# Fitting a nanobody to the sheet of a C2 domain

A β-sheet face that mixes greasy, polar and charged side chains poses a chemical problem: a binder has to cover the nonpolar surface without stranding polar groups away from water. The site on the C2 domain of mouse double C2-like domain-containing protein gamma was such a surface, and the binder was a nanobody (VHH). All structures and binding outcomes described here were computed, not measured.

Target sequence: ERGRILLSLCYSSERGGLLVGVLRCVHLAPMDANGYSDPFVRLFLHPSSGKKSKYKTSVRRKTLNPEFNEEFFYAGHREELAQKALLVSVWDYDLGTADDFIGGVQLSGRASGERLRHWRECLGHCDHRLELWH

Starting nanobody: QLQLVESGGGLVQAGGSLRLSCTASGFGAWAGWFRQGPGKEREFVASISRSSGRTYYADSVKGRFTISRDNAKNTLYLQMNSLKSEDTAVYYCATLLSDTDFFQFDFIYDYWGKGTRVTVSS

The two are predicted to dock like this:
């Protein structure tokens, strides 16, 4: 069974931007012979607009089911952000070598299924937090 | 305009091997392979970084497929071993001009080949 990631989206009318929660992952593929990974998540709101567009979570050690519970903020008008894509990439941290890629998901108006629904519903309404697995 | 041309596709029995080639007028920061199976969305297969030479693979092909390139010939390769029926797809070569950690997402790639068909029979 493939790995999944639990994401929270909410457009905050008070803060004037999109709140993105990276809550946790389950069933990540192991990246080494020991059957463990040290996962972290990179976020990119594409395309960039001169504002902060990239974030990453802290690293969780020795787990295929990390719990992050970290929240990130993308400032902008709802209609402007809706034209962008949220790119989510899960990586395995390695101190002595390059990090390994585990998997990814995009949430955007160009996506399909639950990825499209999540994006559209949260950017179609203010202050409507929705948490979905991807 | 950059042009990419795939070749090497065909019909092969399960357990067999094929080597795909992609000749290009040039490659950007990333060169990669994507595939689209019958009735499925296009999915990431493998990518290689120009600057570091590091390779990355979708979980479904890791250990069976090897991406490589020959800079002198402007050619990208995909060696596919231990083929399975689920590997049946049209395989696309693509290049991404920007150097980014998000190379697994097809819609950001700038130039695409027309694809080469691989059919894996049982």
């Amino acid at each position: 069974e493939r790995g999944r990631i639990l994401l929270s989206l909410c457009y905050s009318s008070e803060r004037g931007g999109l709140l993105v929660g990276v809550l946790r992952c389950v069933h990540l593929a192991p990246m080494d012979a020991n059957g463990y990974s040290d996962p972290f998540v990179r976020l990119f709101l594409h395309p960039s607009s001169g504002k902060k567009s990239k974030y990453k979570t802290s690293v969780r050690r020795k787990t295929l089911n990390p719990e992050f519970n970290e929240e990130f903020f993308y400032a902008g008008h709802r209609e402007e952000l809706a034209q962008k894509a949220l790119l989510v990439s899960v990586w395995d941290y390695d101190l002595g070598t390059a990090d390994d890629f585990i998997g990814g998901v995009q949430l955007s108006g160009r996506a399909s299924g639950e990825r499209l629904r999540h994006w559209r519903e949260c950017l179609g309404h203010c202050d409507h937090r929705l948490e979905l697995w991807h | 305009q950059l042009q990419l041309v795939e070749s090497g596709g065909g019909l092969v029995q399960a357990g067999g091997s094929l080597r795909l080639s992609c000749t290009a007028s040039g490659f950007g920061a990333w060169a990669g392979w994507f595939r689209q199976g019958p009735g499925k969305e296009r999915e990431f297969v493998a990518s290689i970084s120009r600057s570091s030479g590091r390779t990355y693979y979708a979980d479904s092909v890791k250990g069976r497929f090897t991406i490589s390139r020959d800079n002198a010939k402007n050619t990208l390769y995909l060696q596919m071993n231990s083929l399975k029926s689920e590997d049946t797809a049209v395989y696309y070569c693509a290049t991404l001009l920007s150097d980014t950690d998000f190379f697994q997402f097809d819609f950001i790639y700038d130039y695409w080949g027309k694809g080469t068909r691989v059919t894996v029979s049982s």

Residues are numbered sequentially along each chain, rather than by an antibody scheme.

In the starting model, the nanobody's third hypervariable loop, from D101 to I108, lay across strands bearing target R42, F44, H46, L87, S89 and W91. Binder F44 and Y56 met target F101, while binder E41 formed a hydrogen bond with target S112 and a salt bridge with target R115. Each new design was made from, and compared with, the best design so far.

## I108V

Shortening binder I108 to valine left the modelled interaction about as strong as before. Both side chains rested against target H46, suggesting that isoleucine's extra carbon contributed little. Nearby, binder F105 gained target V88, and binder F107 exchanged target L87 for R110. The starting design was retained.

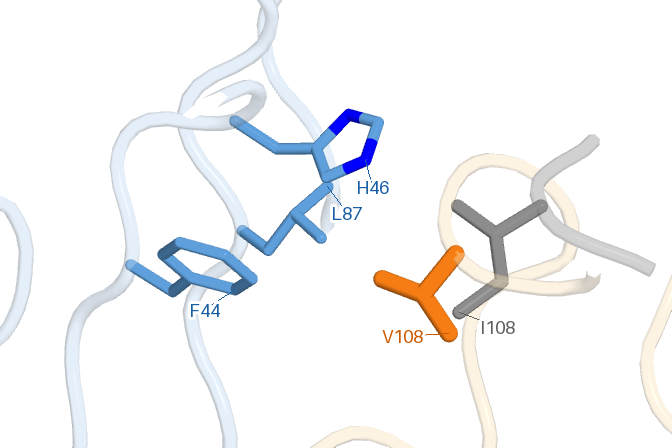
I108V beside target F44, H46 and L87, with the old side chain in gray, the new one in orange and target residues in blue. Here and below, any dashes link polar atoms that lie close in one sampled model; some don't hold up in repeat predictions, and the text doesn't count them.

## F103L

With F103L, the nanobody was predicted to bind far worse. The original phenylalanine lay against target W91, and the mutant could not be placed reliably. Leucine is hydrophobic but lacks a flat ring, so shape may have mattered beside the target's indole. F103 stayed.

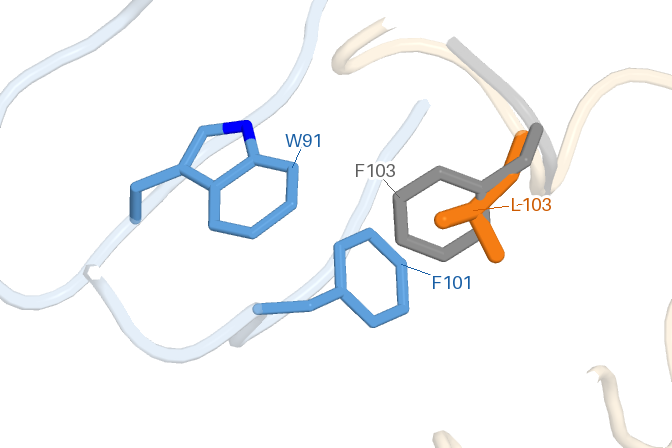
F103L near target W91 and F101.

## F103V

Valine at the same position, F103V, was far inferior by the score. No dependable model showed what became of the contact with target W91. Two aliphatic replacements had now fared badly, implying that hydrophobicity alone was insufficient here. The mutation was dropped.

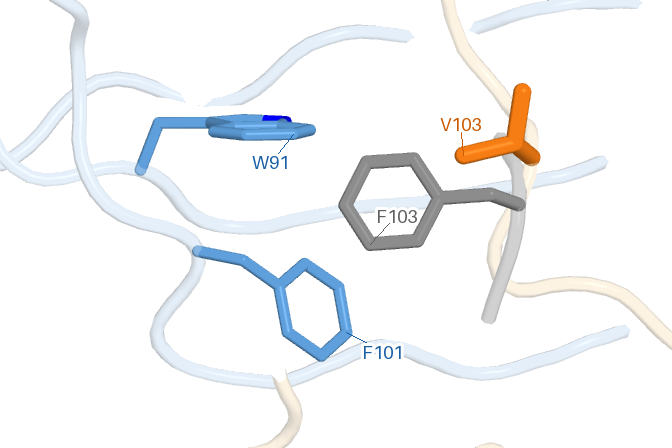
F103V with target W91 and F101.

## F103W and Q104L

Combining F103W with Q104L weakened the modelled interaction. Beforehand, binder F103 touched target W91, while binder Q104 hydrogen-bonded to target S89 and leaned on target F101. Tryptophan added bulk, and leucine's side chain could not form that bond, but the new arrangement was too uncertain to blame either. Neither was kept.

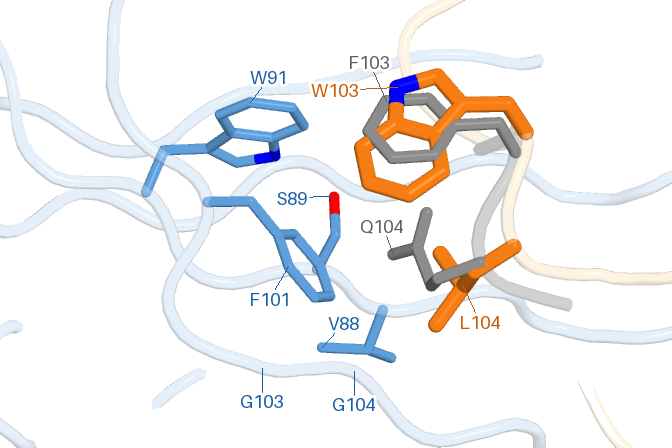
F103W and Q104L among target S89, W91 and F101.

## Y56H

The Y56H design was roughly level by the score. Like tyrosine, histidine touched target W91 and F101, so a smaller, more polar ring seemed able to do the same job. Binder D101 also reached target W91, and binder F107 reached target R110, without evident benefit. Y56 was retained.

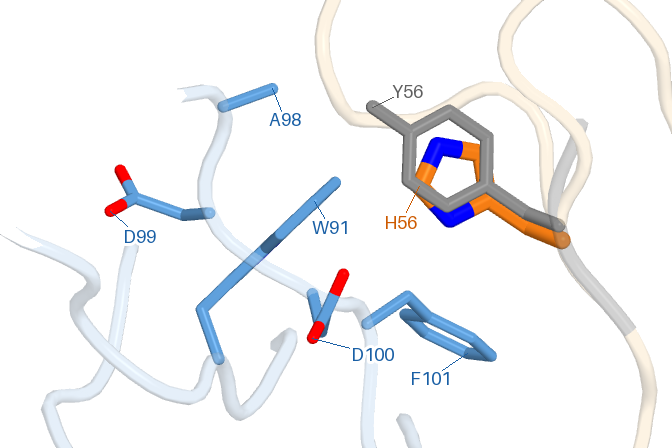
Y56H beside target W91 and the stretch from A98 to F101.

## I108L

Changing I108 to leucine gave a nanobody predicted to bind better. The residue still sat against target H46; elsewhere, binder F103 gained target F101 and binder F107 lost target A85. Leucine matches isoleucine in size but branches farther from the backbone, which may have let the loop settle more comfortably. This became the best design so far.

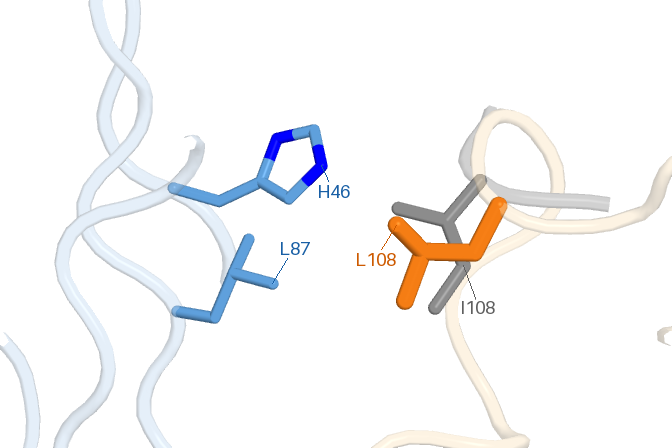
I108L next to target H46 and L87.

## F105Y and F107R

The pair F105Y and F107R made the modelled interaction much weaker. Binder F105 had covered target L87, V105 and Q106, and binder F107 had covered target H46, L87 and Q106. The mutant had no trustworthy placement. Burying a hydroxyl or a charge near target L87 could have been costly, though their effects were not separated. Both mutations were discarded.

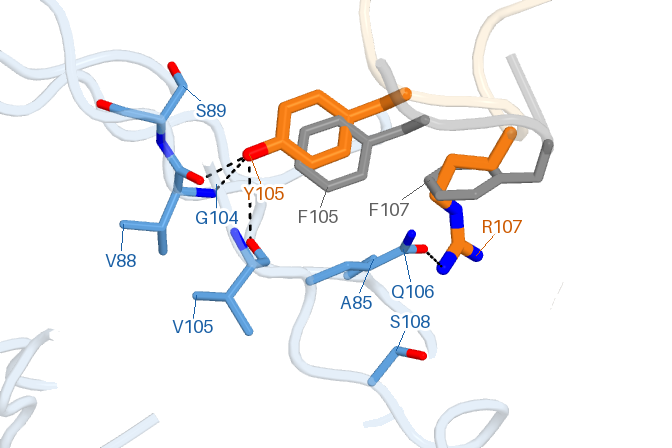
F105Y and F107R near target A85, V88, V105 and Q106.

## F105N

By the score, F105N was far inferior. Asparagine kept the contact with target L87 but lost V105 and Q106, suggesting that a small amide could not replace the ring's broad nonpolar face. Binder Y56 also lost target W91, and binder Q104 lost its hydrogen bond to target S89. A new salt bridge between binder R54 and target D100 did not compensate, and F105 stayed.

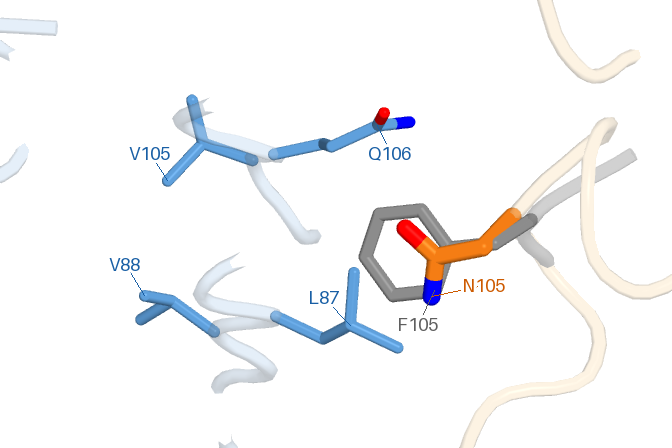
F105N against target L87, V88, V105 and Q106.

## R54D and F103Y

A design carrying R54D and F103Y was predicted to bind much worse. Binder R54 had touched target A98, and binder F103 had met target W91 and F101; their replacements could not be located with confidence. Aspartate might have been repelled by target D99 and D100, or the tyrosine hydroxyl might have fitted poorly between the target's rings. The pair was set aside.

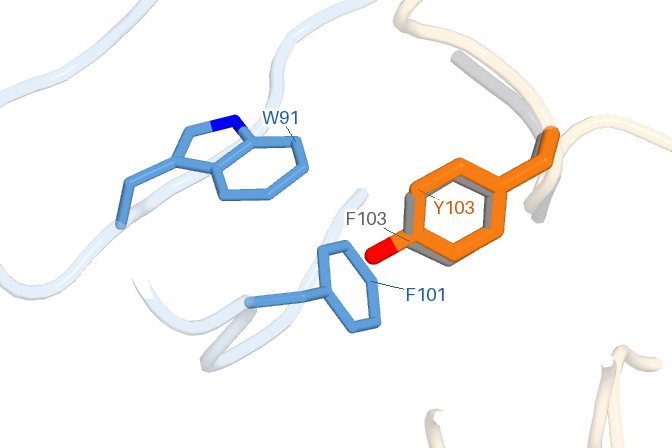
F103Y alongside target W91 and F101.

## F107I

The modelled interaction became much stronger with F107I. Isoleucine kept the ring's partners, target H46, L87 and Q106, and the gains appeared elsewhere: binder F102 reached target K54, binder F105 reached target V88, and binder L108 reached target F44. The smaller hydrophobic side chain plausibly let its neighbors sit closer to the sheet. F107I joined I108L in the best design so far.

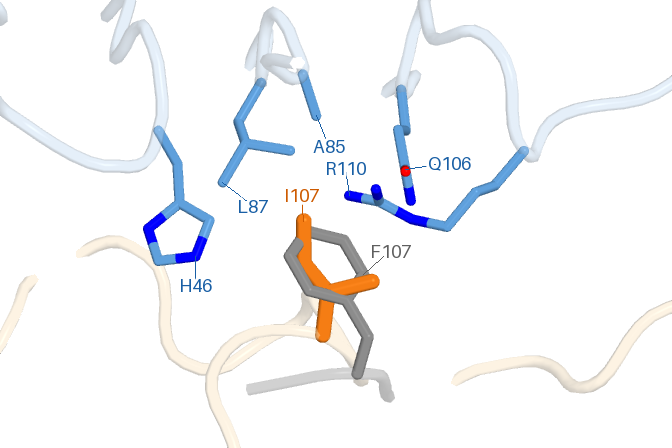
F107I among target H46, A85, L87 and Q106.

## D101W and Q104A

Together, D101W and Q104A were superior by the score. Tryptophan gave up aspartate's salt bridge to target R42, but still lay against that arginine and also reached target W91. Alanine lost the hydrogen bond to target S89 while staying in contact with target F101.

An indole can stack on both arginine and aromatic side chains, which may have outweighed the lost polar bonds. Alanine may instead have relieved crowding, and neither mutation was tested alone. Both were carried forward.

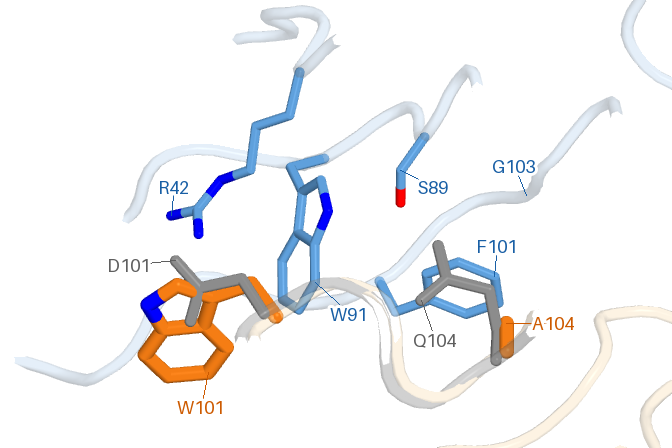
D101W and Q104A with target R42, S89, W91 and F101.

## Y56W

Enlarging Y56 to tryptophan led to worse predicted binding. The new ring kept target W91 and F101 and added D99 and D100, while binder F105 lost target V88. Extra contact was no guarantee of improvement, perhaps because covering carboxylates deprives them of water. Tyrosine remained.

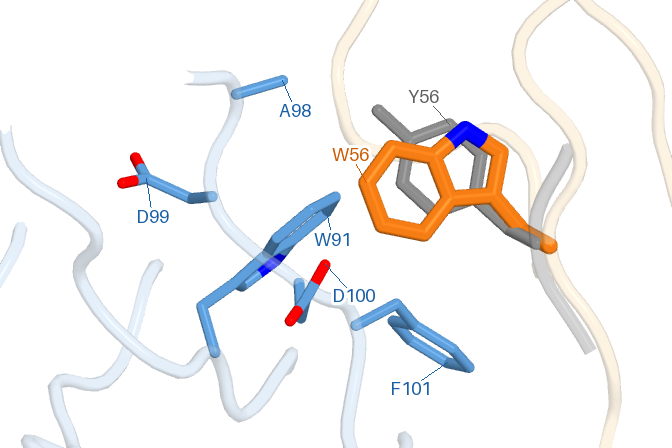
Y56W near target W91, D99, D100 and F101.

## L108Y

L108Y sharply weakened the modelled interaction. Leucine had nestled among target F44, H46 and L87, whereas the tyrosine design yielded no reliable bound arrangement. Since valine, isoleucine and leucine had all been accommodated, the long phenol side chain was probably too large. L108 was kept.

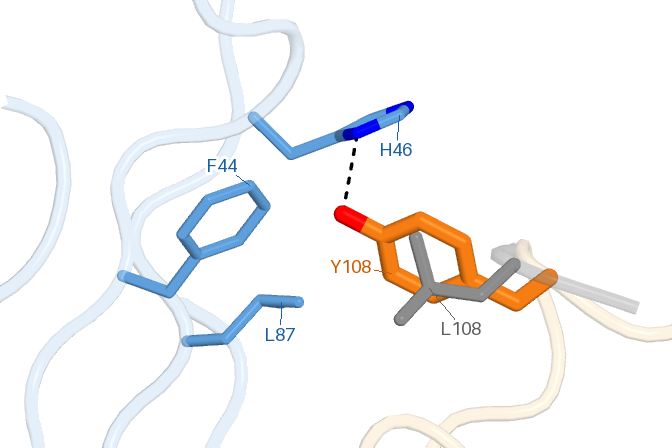
L108Y beside target F44, H46 and L87.

## F105V and I107W

The design combining F105V and I107W was far inferior by the score. Binder F105 had spanned target L87 to S89 and G104 to Q106, with binder I107 alongside on target H46, L87 and Q106. The new contacts were uncertain. Valine may have left a gap, tryptophan may have crowded the sheet, or both. Neither was adopted.

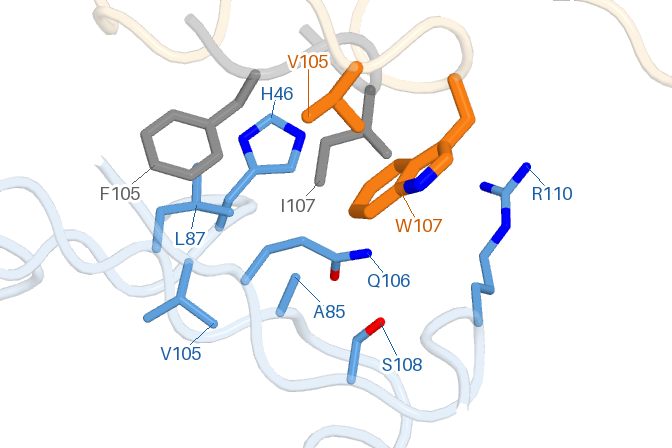
F105V and I107W near target H46, L87, V105 and Q106.

## Y56F and F102I

Predicted binding was much worse with Y56F and F102I. Binder F102 had touched target R42, L43, F44, K54, L87 and S89, of which isoleucine retained only F44. Binder F56 held target F101 but lost W91, and binder L108 slipped off target F44. The shrunken footprint at binder position 102 seemed the likelier cause, although no design isolated it. Both mutations were rejected.

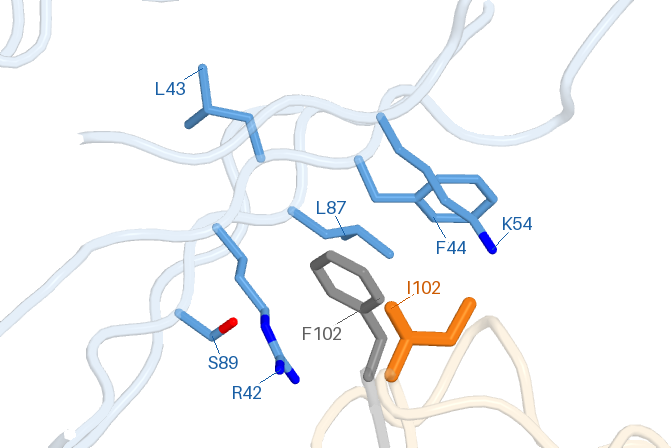
F102I among target R42, L43, F44, K54, L87 and S89.

## Y56I

With Y56I, the modelled interaction grew weaker. Isoleucine touched target F101 but no longer W91, and binder F105 lost target V88. Binder R54 gained a hydrogen bond to the backbone of target D99 and a salt bridge to target D100, which apparently did not make up the difference. A modest ring seemed better suited to bridging the target's aromatics, and Y56 stayed.

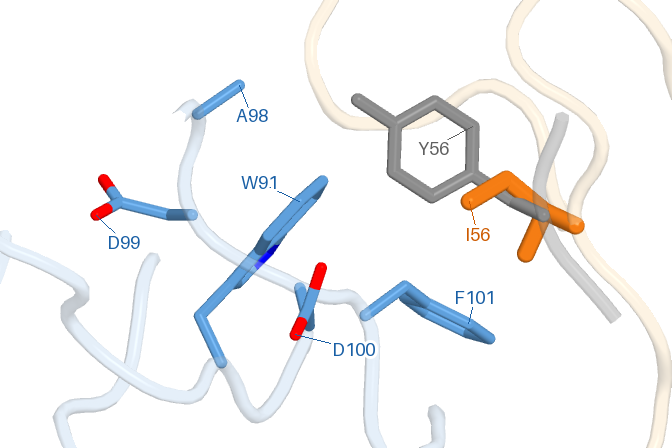
Y56I with target W91, D99, D100 and F101.

## The final design

The best design overall carried D101W, Q104A, F107I and I108L. It was predicted to bind far better than the starting nanobody, and its interface was modelled with confidence.

Final nanobody: QLQLVESGGGLVQAGGSLRLSCTASGFGAWAGWFRQGPGKEREFVASISRSSGRTYYADSVKGRFTISRDNAKNTLYLQMNSLKSEDTAVYYCATLLSDTWFFAFDILYDYWGKGTRVTVSS

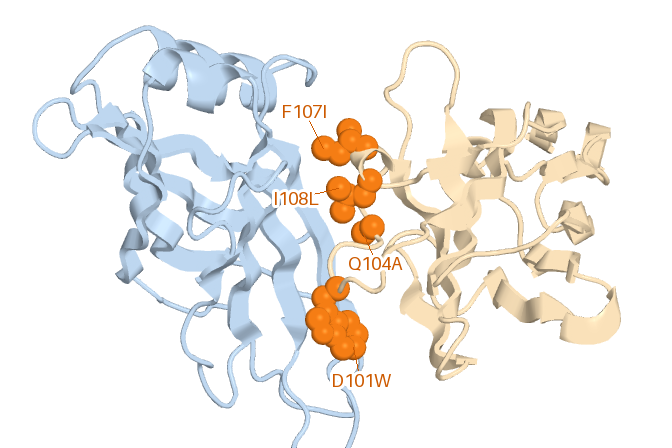
The whole final complex, with the target in pale blue, the binder in pale orange and side chains that differ from the start as orange spheres.

## What this target wants from a binder

The predictions favored a closely fitted hydrophobic loop built around binder F102, F103 and F105. These rings covered, respectively, the patch around target F44, the target's W91 and F101, and the strands bearing target L87 and V105. Every design that replaced one was predicted to bind worse, although only F103 and F105 were mutated alone.

Beside target H46 and L87, medium aliphatic side chains did best: isoleucine at binder position 107 and leucine at 108. Tryptophan at binder position 101 and alanine at 104 were favored as a pair, even at the cost of a salt bridge and a hydrogen bond. Binder position 56 suited tyrosine or histidine better than tryptophan or isoleucine. Binder E41 and F44 kept their contacts in the final model, but their importance went untested.

The predictions argued against aliphatic residues at binder position 103, a small polar residue at 105 and a bulky ring at 108. Arginine or tryptophan at 107 and aspartate at 54 were also suspect, though each appeared only with a second mutation. On this surface, the shape of a side chain and the room it left for its neighbors appeared to matter more than added bulk or polar bonds.